# Editing a minibinder against a HypC-family chaperone

A cysteine just after the opening methionine is the hallmark of the HypC/HybG/HupF hydrogenase formation chaperones. The target here is a member of that family from a Hydrogenedentes bacterium, and the cysteine lies at the edge of the site approached by a helical, 92-residue minibinder.

Target sequence: MCLAIPGKVIQIDESDPTLRMAKVQFAGVIKEISLALTPEVTEGMYVLVHAGMAINAVDEEEAERILEEFEEADMNMEIPPEEPSA

Starting binder: SLEELIELLIRFIDLADRLAKKAKTYSPKRLRRHLRNMHEFMYHDFPEEYREFRKDPKKYDPKDFKELERLHKELKRSYYRLERAVDELEAQ

Computed backbone of the complex, before any changes:
Amino acid sequence: MCLAIPGKVIQIDESDPTLRMAKVQFAGVIKEISLALTPEVTEGMYVLVHAGMAINAVDEEEAERILEEFEEADMNMEIPPEEPSA
Amino acid sequence: SLEELIELLIRFIDLADRLAKKAKTYSPKRLRRHLRNMHEFMYHDFPEEYREFRKDPKKYDPKDFKELERLHKELKRSYYRLERAVDELEAQ
Repeated sequence: MCLAIPGKVIQIDESDPTLRMAKVQFAGVIKEISLALTPEVTEGMYVLVHAGMAINAVDEEEAERILEEFEEADMNMEIPPEEPSA
Repeated sequence: SLEELIELLIRFIDLADRLAKKAKTYSPKRLRRHLRNMHEFMYHDFPEEYREFRKDPKKYDPKDFKELERLHKELKRSYYRLERAVDELEAQ
């Protein structure tokens, strides 16, 4: 599976309940992420993001653990896979 | 895991079918964004993961590989159905 980056849901656009979009905060950026695959997600929750989609919700402890793993890997010059095209 | 990949395929298929069924209710821009996400998954992520599992196929149930292949084809059908619906919306 490609890398999934955890981010914190800071705002959800509920105007379309079937295709909810969220502002999700990653380290230094805020990105618009689809919550269409994760209807259980609410503001303040952490989500794993892949290809612009939240694919799973995780608790804060798991999000921090995953981020620590990325920080260790980032010392090897890996870039988080937020870019949808090559 | 292989089961997680199966579940992810199922979720994408369900999403594509739901979006296509009610495509008029969504902005074409949001629909195109989801099409790009699905395309990236179908043509880049899935083949890479499938190839990794195939490197040691005896670790897995052979019927799960058949299920992955079936679901991958099904996702492509659902993807193109959605793409056609979005094309029609943008042509209006």

All structures and outcomes below are computed predictions, not measurements. Each mutant is compared with the parent, meaning the best design so far, and every edit is in the binder.

## Around the target's M53 and I55

Does N37M strengthen predicted binding? N37, in the binder's helix 2, lies against the target's A51 and M53.

Result: Yes, predicted binding strengthens, and this mutant becomes the parent. The methionine rests on target G52 and M53. This patch is largely nonpolar, so it probably suits a greasy side chain better than an amide that needs hydrogen-bond partners.

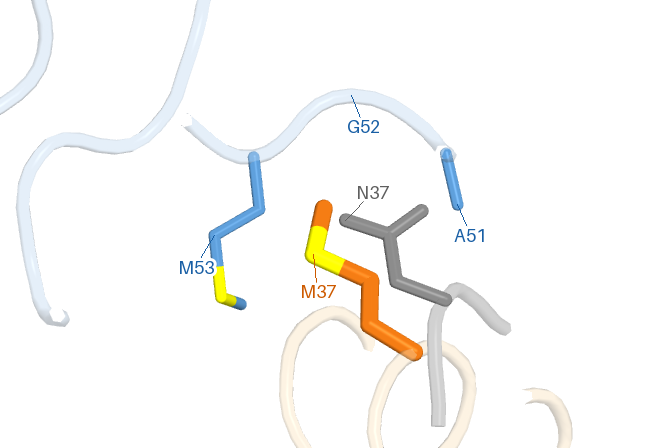
N37M beside target A51, G52 and M53, with the old side chain gray, the new one orange and target residues blue. In every panel, a dashed line is a polar contact in that particular model; the text follows the consensus of the predictions, so the two can differ.

How does R11Y change predicted affinity? In the parent, R11 of helix 1 only grazes the target's L37, T38, E40 and I55.

Result: Predicted affinity falls, and the edit is dropped. The mutant finds no reliable binding pose. Such light contacts hardly explain the loss, but in the starting design R11 hydrogen-bonds to the backbone of target I55, which a rigid tyrosine may be unable to reach.

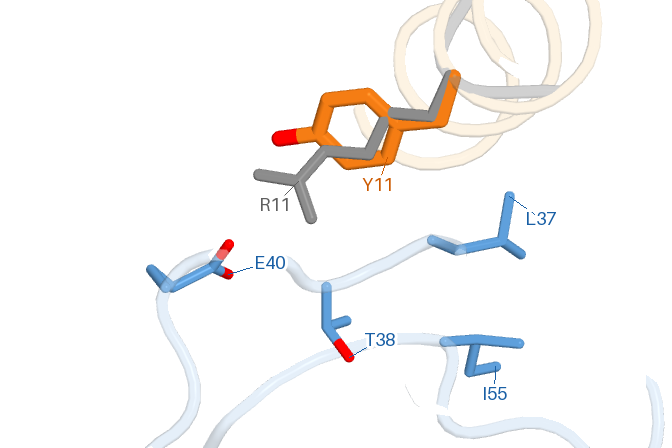
R11Y laid onto the parent's pose, near target L37, T38, E40 and I55.

Is F12L a predicted upgrade or downgrade? F12, in helix 1, presses on the target's L37 and M53.

Result: Neither; it is a sideways move in the prediction, so the parent stays. Leucine keeps the M53 contact and gives up target L37. The patch apparently does not require an aromatic ring.

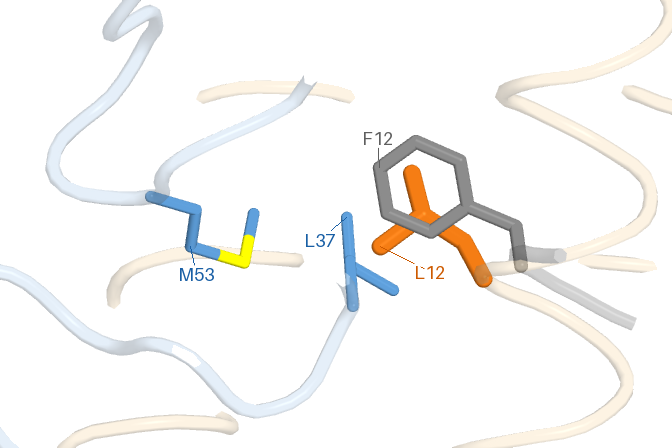
F12L beside target L37 and M53.

## The polar side chains of helix 2

Do R11Y, R30D, D45A and E49Q together make the modelled binder less effective? R11 brushes the target around L37. In helix 2, R30 forms a salt bridge with target D16 and leans on L19, D45 hydrogen-bonds to target H50, and E49 to the backbone of target M1 and C2.

Result: Yes, it is predicted to be less effective and is set aside. No dependable pose emerges. R11Y already has this effect alone, so the other edits cannot be judged, although R30D would bring one negative charge toward another.

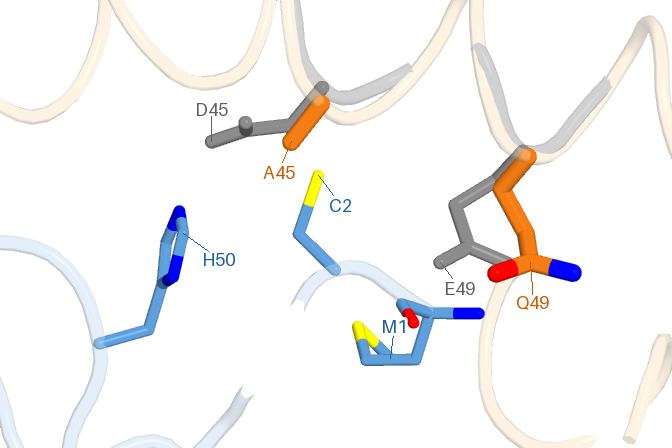
E49Q and D45A laid onto the parent's pose, near target M1, C2 and H50.

Do R33M and H34S strengthen predicted binding? R33 pairs with the target's E32 and hydrogen-bonds to its backbone. H34 sits against target L19, S34 and M53, with a hydrogen bond to S34.

Result: No, predicted binding gets weaker, and the parent stands. The mutant has no convincing placement on the target. Serine is probably too short to replace the histidine ring, but the two edits are not tested separately.

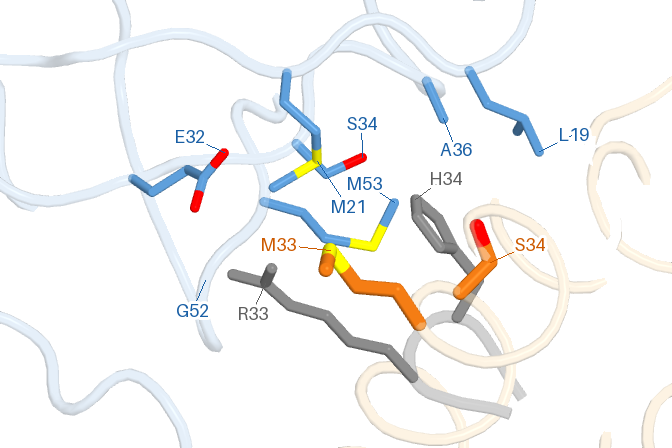
H34S and R33M among target L19, M21, E32, S34, A36, G52 and M53.

## The target's D16 loop and the nearby strands

How do F12L and Y26H change predicted affinity? F12 covers target L37 and M53. Y26, in the loop between the binder's helices, lies on target D16, T18 and L19 and hydrogen-bonds to T18.

Result: Predicted affinity rises greatly, and both edits enter the parent. L12 touches both L37 and M53, while H26 hydrogen-bonds to D16 and still rests on T18 and L19. Since F12L alone is neutral, the gain points to Y26H, alone or in concert with it. The smaller ring may place its hydrogen-bond donor better for the aspartate.

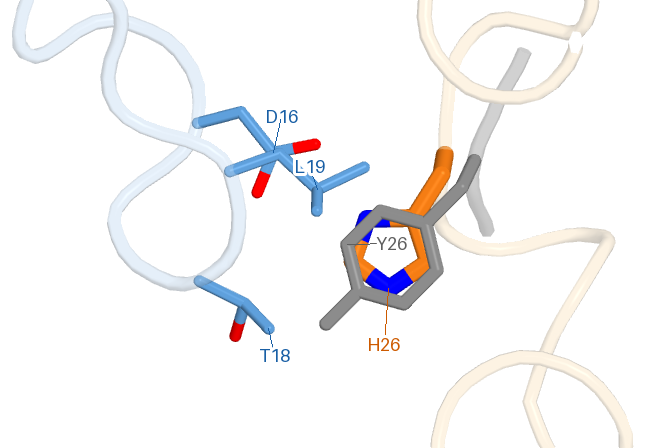
Y26H beside target D16, T18 and L19.

Is the L12N, R30E, R33K, D45E mutant a predicted upgrade or downgrade? L12 meets target L37 and M53. R30 forms a salt bridge with target D13, lies on D16 and L19, and hydrogen-bonds to the L19 backbone. R33 contacts target M21 and E32, and D45 touches target H50.

Result: It is a large predicted downgrade and is discarded. N12 and E30 hardly reach the target, and H34 loses its bond to target S34. K33 keeps the E32 salt bridge, and E45 bonds to the backbone of target A51. An amide on a greasy patch and an acid near two aspartates are plausible causes, though neither is isolated.

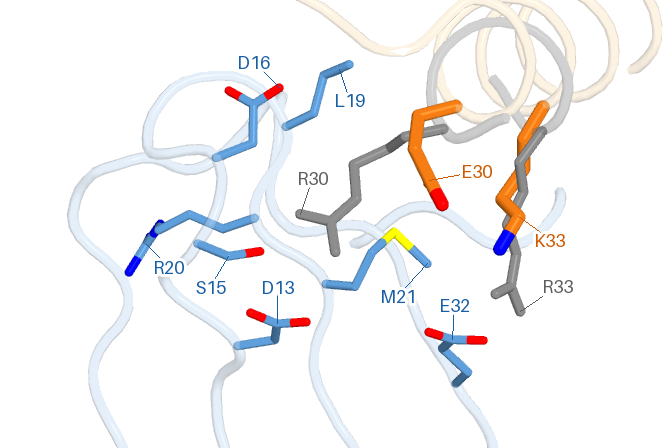
R30E and R33K near target D13, S15, D16, L19, R20, M21 and E32.

## The target's N-terminus and H50

Do E49K and E52L make the modelled binder less effective? In helix 2, E49 hydrogen-bonds to the target's H50, and E52 just skims target M1.

Result: No, it is predicted to be about equally effective, and the parent is kept. K49 lies against H50 without the hydrogen bond, and L52 makes no lasting contact. Tolerance of a charge reversal suggests that this edge contributes little.

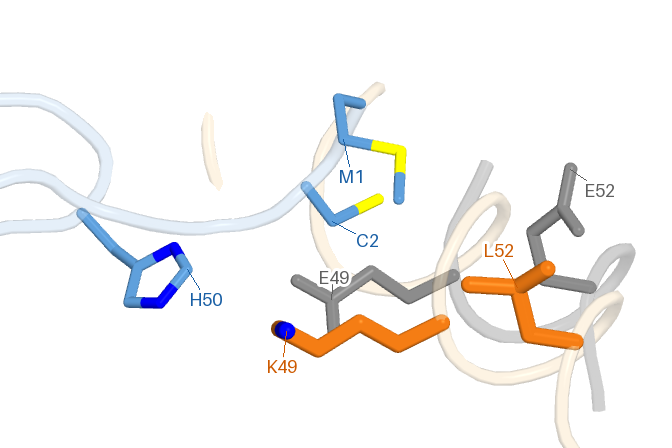
E49K and E52L near target M1, C2 and H50.

## The face of helix 1

Do R11K and L19R strengthen predicted binding? R11 now hydrogen-bonds to the backbone of target L37 and I55 and leans on L37. The binder's L19 meets the target's own L19.

Result: No, predicted binding gets much weaker, so neither edit is kept. The mutant settles into no trustworthy pose. Lysine lacks arginine's broad array of hydrogen-bond donors, and R19 puts a charge into a leucine pairing. Either could be responsible.

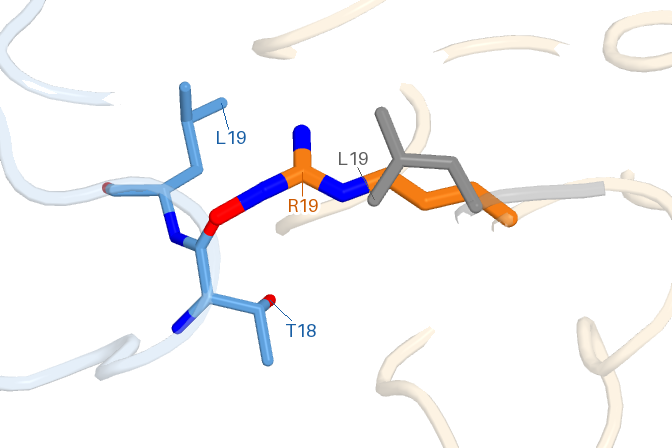
L19R beside the target's T18 and L19.

How does L12E change predicted affinity? L12 lies across the target's L37 and M53.

Result: Predicted affinity drops, and leucine stays. E12 retains only M53, and H34 again lets go of target S34. Phenylalanine and leucine both serve here, so the likely cost is holding a charge against a nonpolar surface.

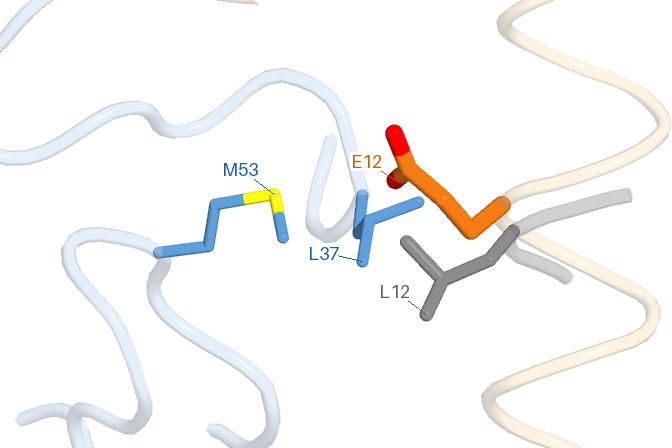
L12E beside target L37 and M53.

## Position 37 and the periphery

Is the L5Y, K24E, R36D, M37I mutant a predicted upgrade or downgrade? The binder's L5, K24 and R36 have no consistent contact with the target, while M37 lies on target S34, G52 and M53.

Result: It is a predicted upgrade, and all four edits carry forward. I37 touches only M53, Y5 brushes target C2 and H50, and E24 and D36 stay clear. Elsewhere, R30 picks up target S15 and M21. The contacts offer no clear explanation, and no single edit can take the credit.

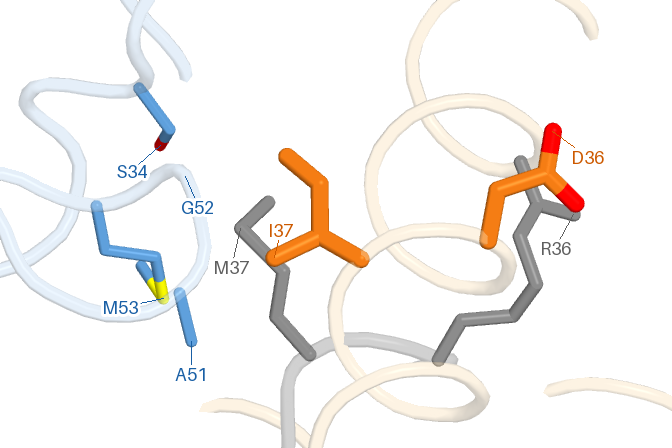
M37I and R36D near target S34, A51, G52 and M53.

Do S1L, H26N, R33Y and E49Y make the modelled binder less effective? S1 and E49 sit loosely by the target's N-terminus. H26 bonds to target D16 and also covers T18 and L19, while R33 touches target M21 and pairs with E32.

Result: Yes, it is predicted to be less effective and is not kept. Yet new contacts form: L1 meets target L3, N26 bonds to D16 and T18, Y33 reaches target E83, and Y49 reaches target L3, H50 and E78. Meanwhile H34 loses target S34, so the peripheral gains may come at the expense of the central fit.

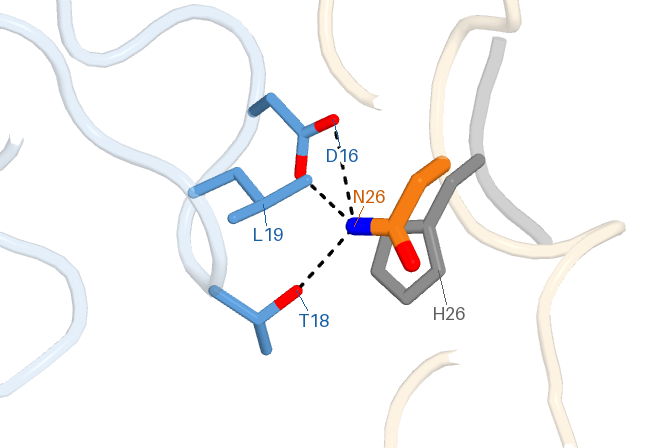
H26N beside target D16, T18 and L19.

## Around the target's L19 and S34

Do L19Y and E49Q strengthen predicted binding? The binder's L19 rests on target L19, and E49 lightly touches target M1, C2, L3 and H50.

Result: No, predicted binding gets far weaker, and the parent remains. Y19 lies on target T18 and L19 and bonds to the T18 backbone, but H26 no longer rests on T18 and H34 loses S34. Q49 stays marginal. Since position 49 tolerates lysine, crowding by the tyrosine is the likelier cause.

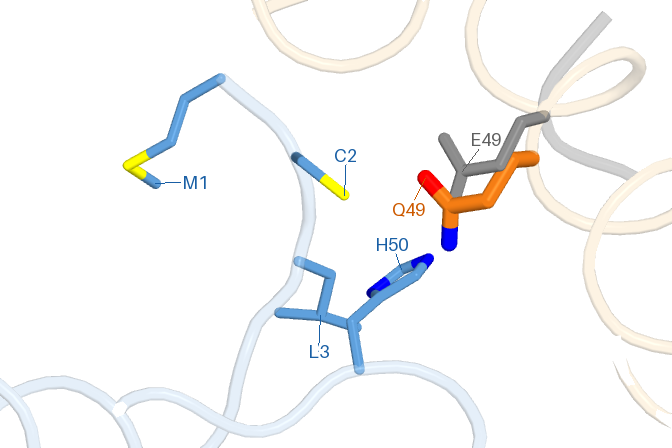
E49Q near target M1, C2, L3 and H50.

How do S1R and H34Y change predicted affinity? S1 grazes target M1 and C2. H34 sits on target L19 and S34 and hydrogen-bonds to the serine.

Result: Predicted affinity goes down, and both edits are dropped. R1 rests on M1, while Y34 keeps L19 but trades S34 for target A36. Histidine may have just the size and polarity to reach the serine, though S1R could also contribute.

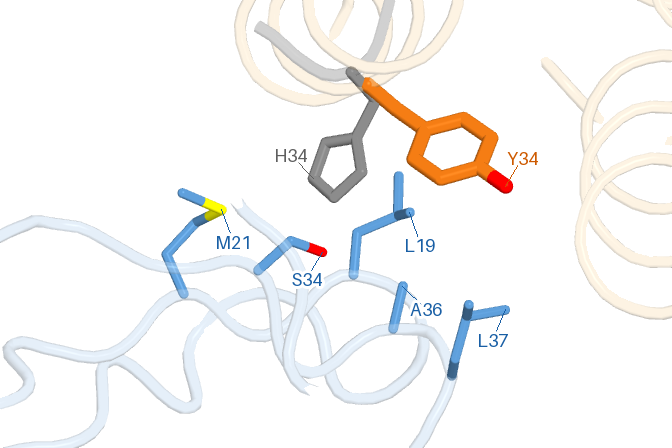
H34Y among target L19, M21, S34, A36 and L37.

## Helix 2 along the target's strands

Is I37L a predicted upgrade or downgrade? I37 contacts the target's M53.

Result: Neither; the prediction barely moves, and isoleucine stays. The new leucine rests on target G52 instead. Nonpolar character seems to matter more here than exact branching.

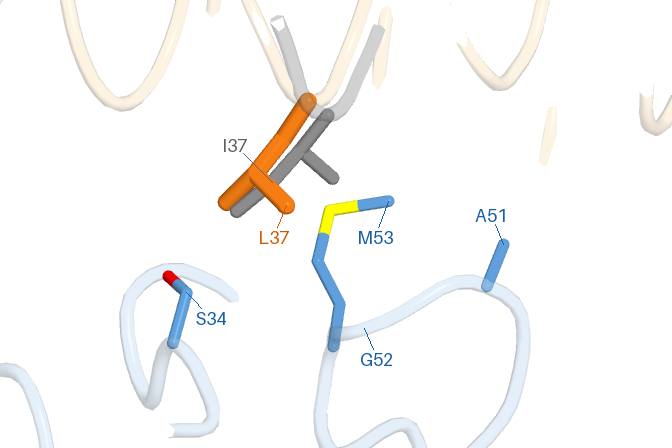
I37L near target S34, A51, G52 and M53.

Do R33E and F41I make the modelled binder less effective? R33 lies on target M21 and forms a salt bridge with E32. F41 only brushes target H50 and A51.

Result: No, it is predicted to be more effective, and the mutant becomes the parent. I41 settles onto A51, while E33 loses the salt bridge and scarcely touches M21. A compact side chain may fit better at 41, but the edits are not separated. The salt bridge appears dispensable in this setting.

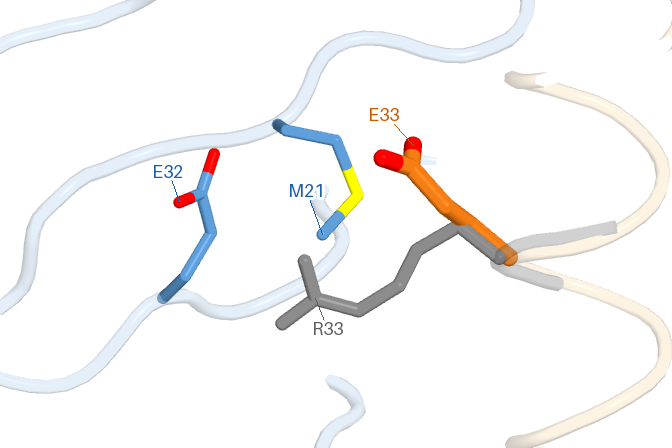
R33E near target M21 and E32.

## What the target favors

The R33E, F41I mutant is the best design overall, with a confidently modelled interface and far better predicted binding than the start. It carries L5Y, F12L, K24E, Y26H, R33E, R36D, N37I and F41I.

Final binder: SLEEYIELLIRLIDLADRLAKKAETHSPKRLREHLDIMHEIMYHDFPEEYREFRKDPKKYDPKDFKELERLHKELKRSYYRLERAVDELEAQ

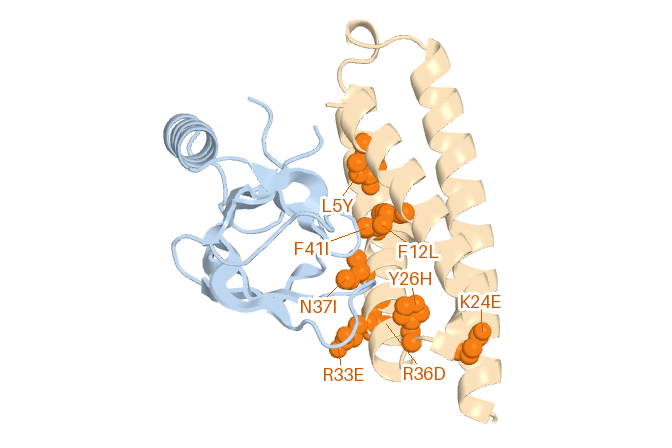
The final complex, with the target pale blue, the binder pale orange and side chains that differ from the start as orange spheres.

The predictions favor a nonpolar core of moderate-sized side chains. Binder L12 and I37 cover target M53, L15 lies on target A36 and L37, I41 meets target A51, and leucine at 19 pairs with the target's L19.

Around that core, they favor precisely placed polar groups: R11 for the backbone of target L37 and I55, H26 for target D16, R30 for target D13 and the L19 backbone, and H34 for target S34. That last bond disappears in several mutants with weaker predicted binding. D45 bonds to target H50, though its value is never tested alone.

The predictions argue against a charge at binder position 12 and tyrosine at 11. Less directly, because these edits come in groups, they disfavor acids at 30, large or charged residues at 19, and replacing H34. Extra contacts near the target's N-terminus bring no clear predicted benefit.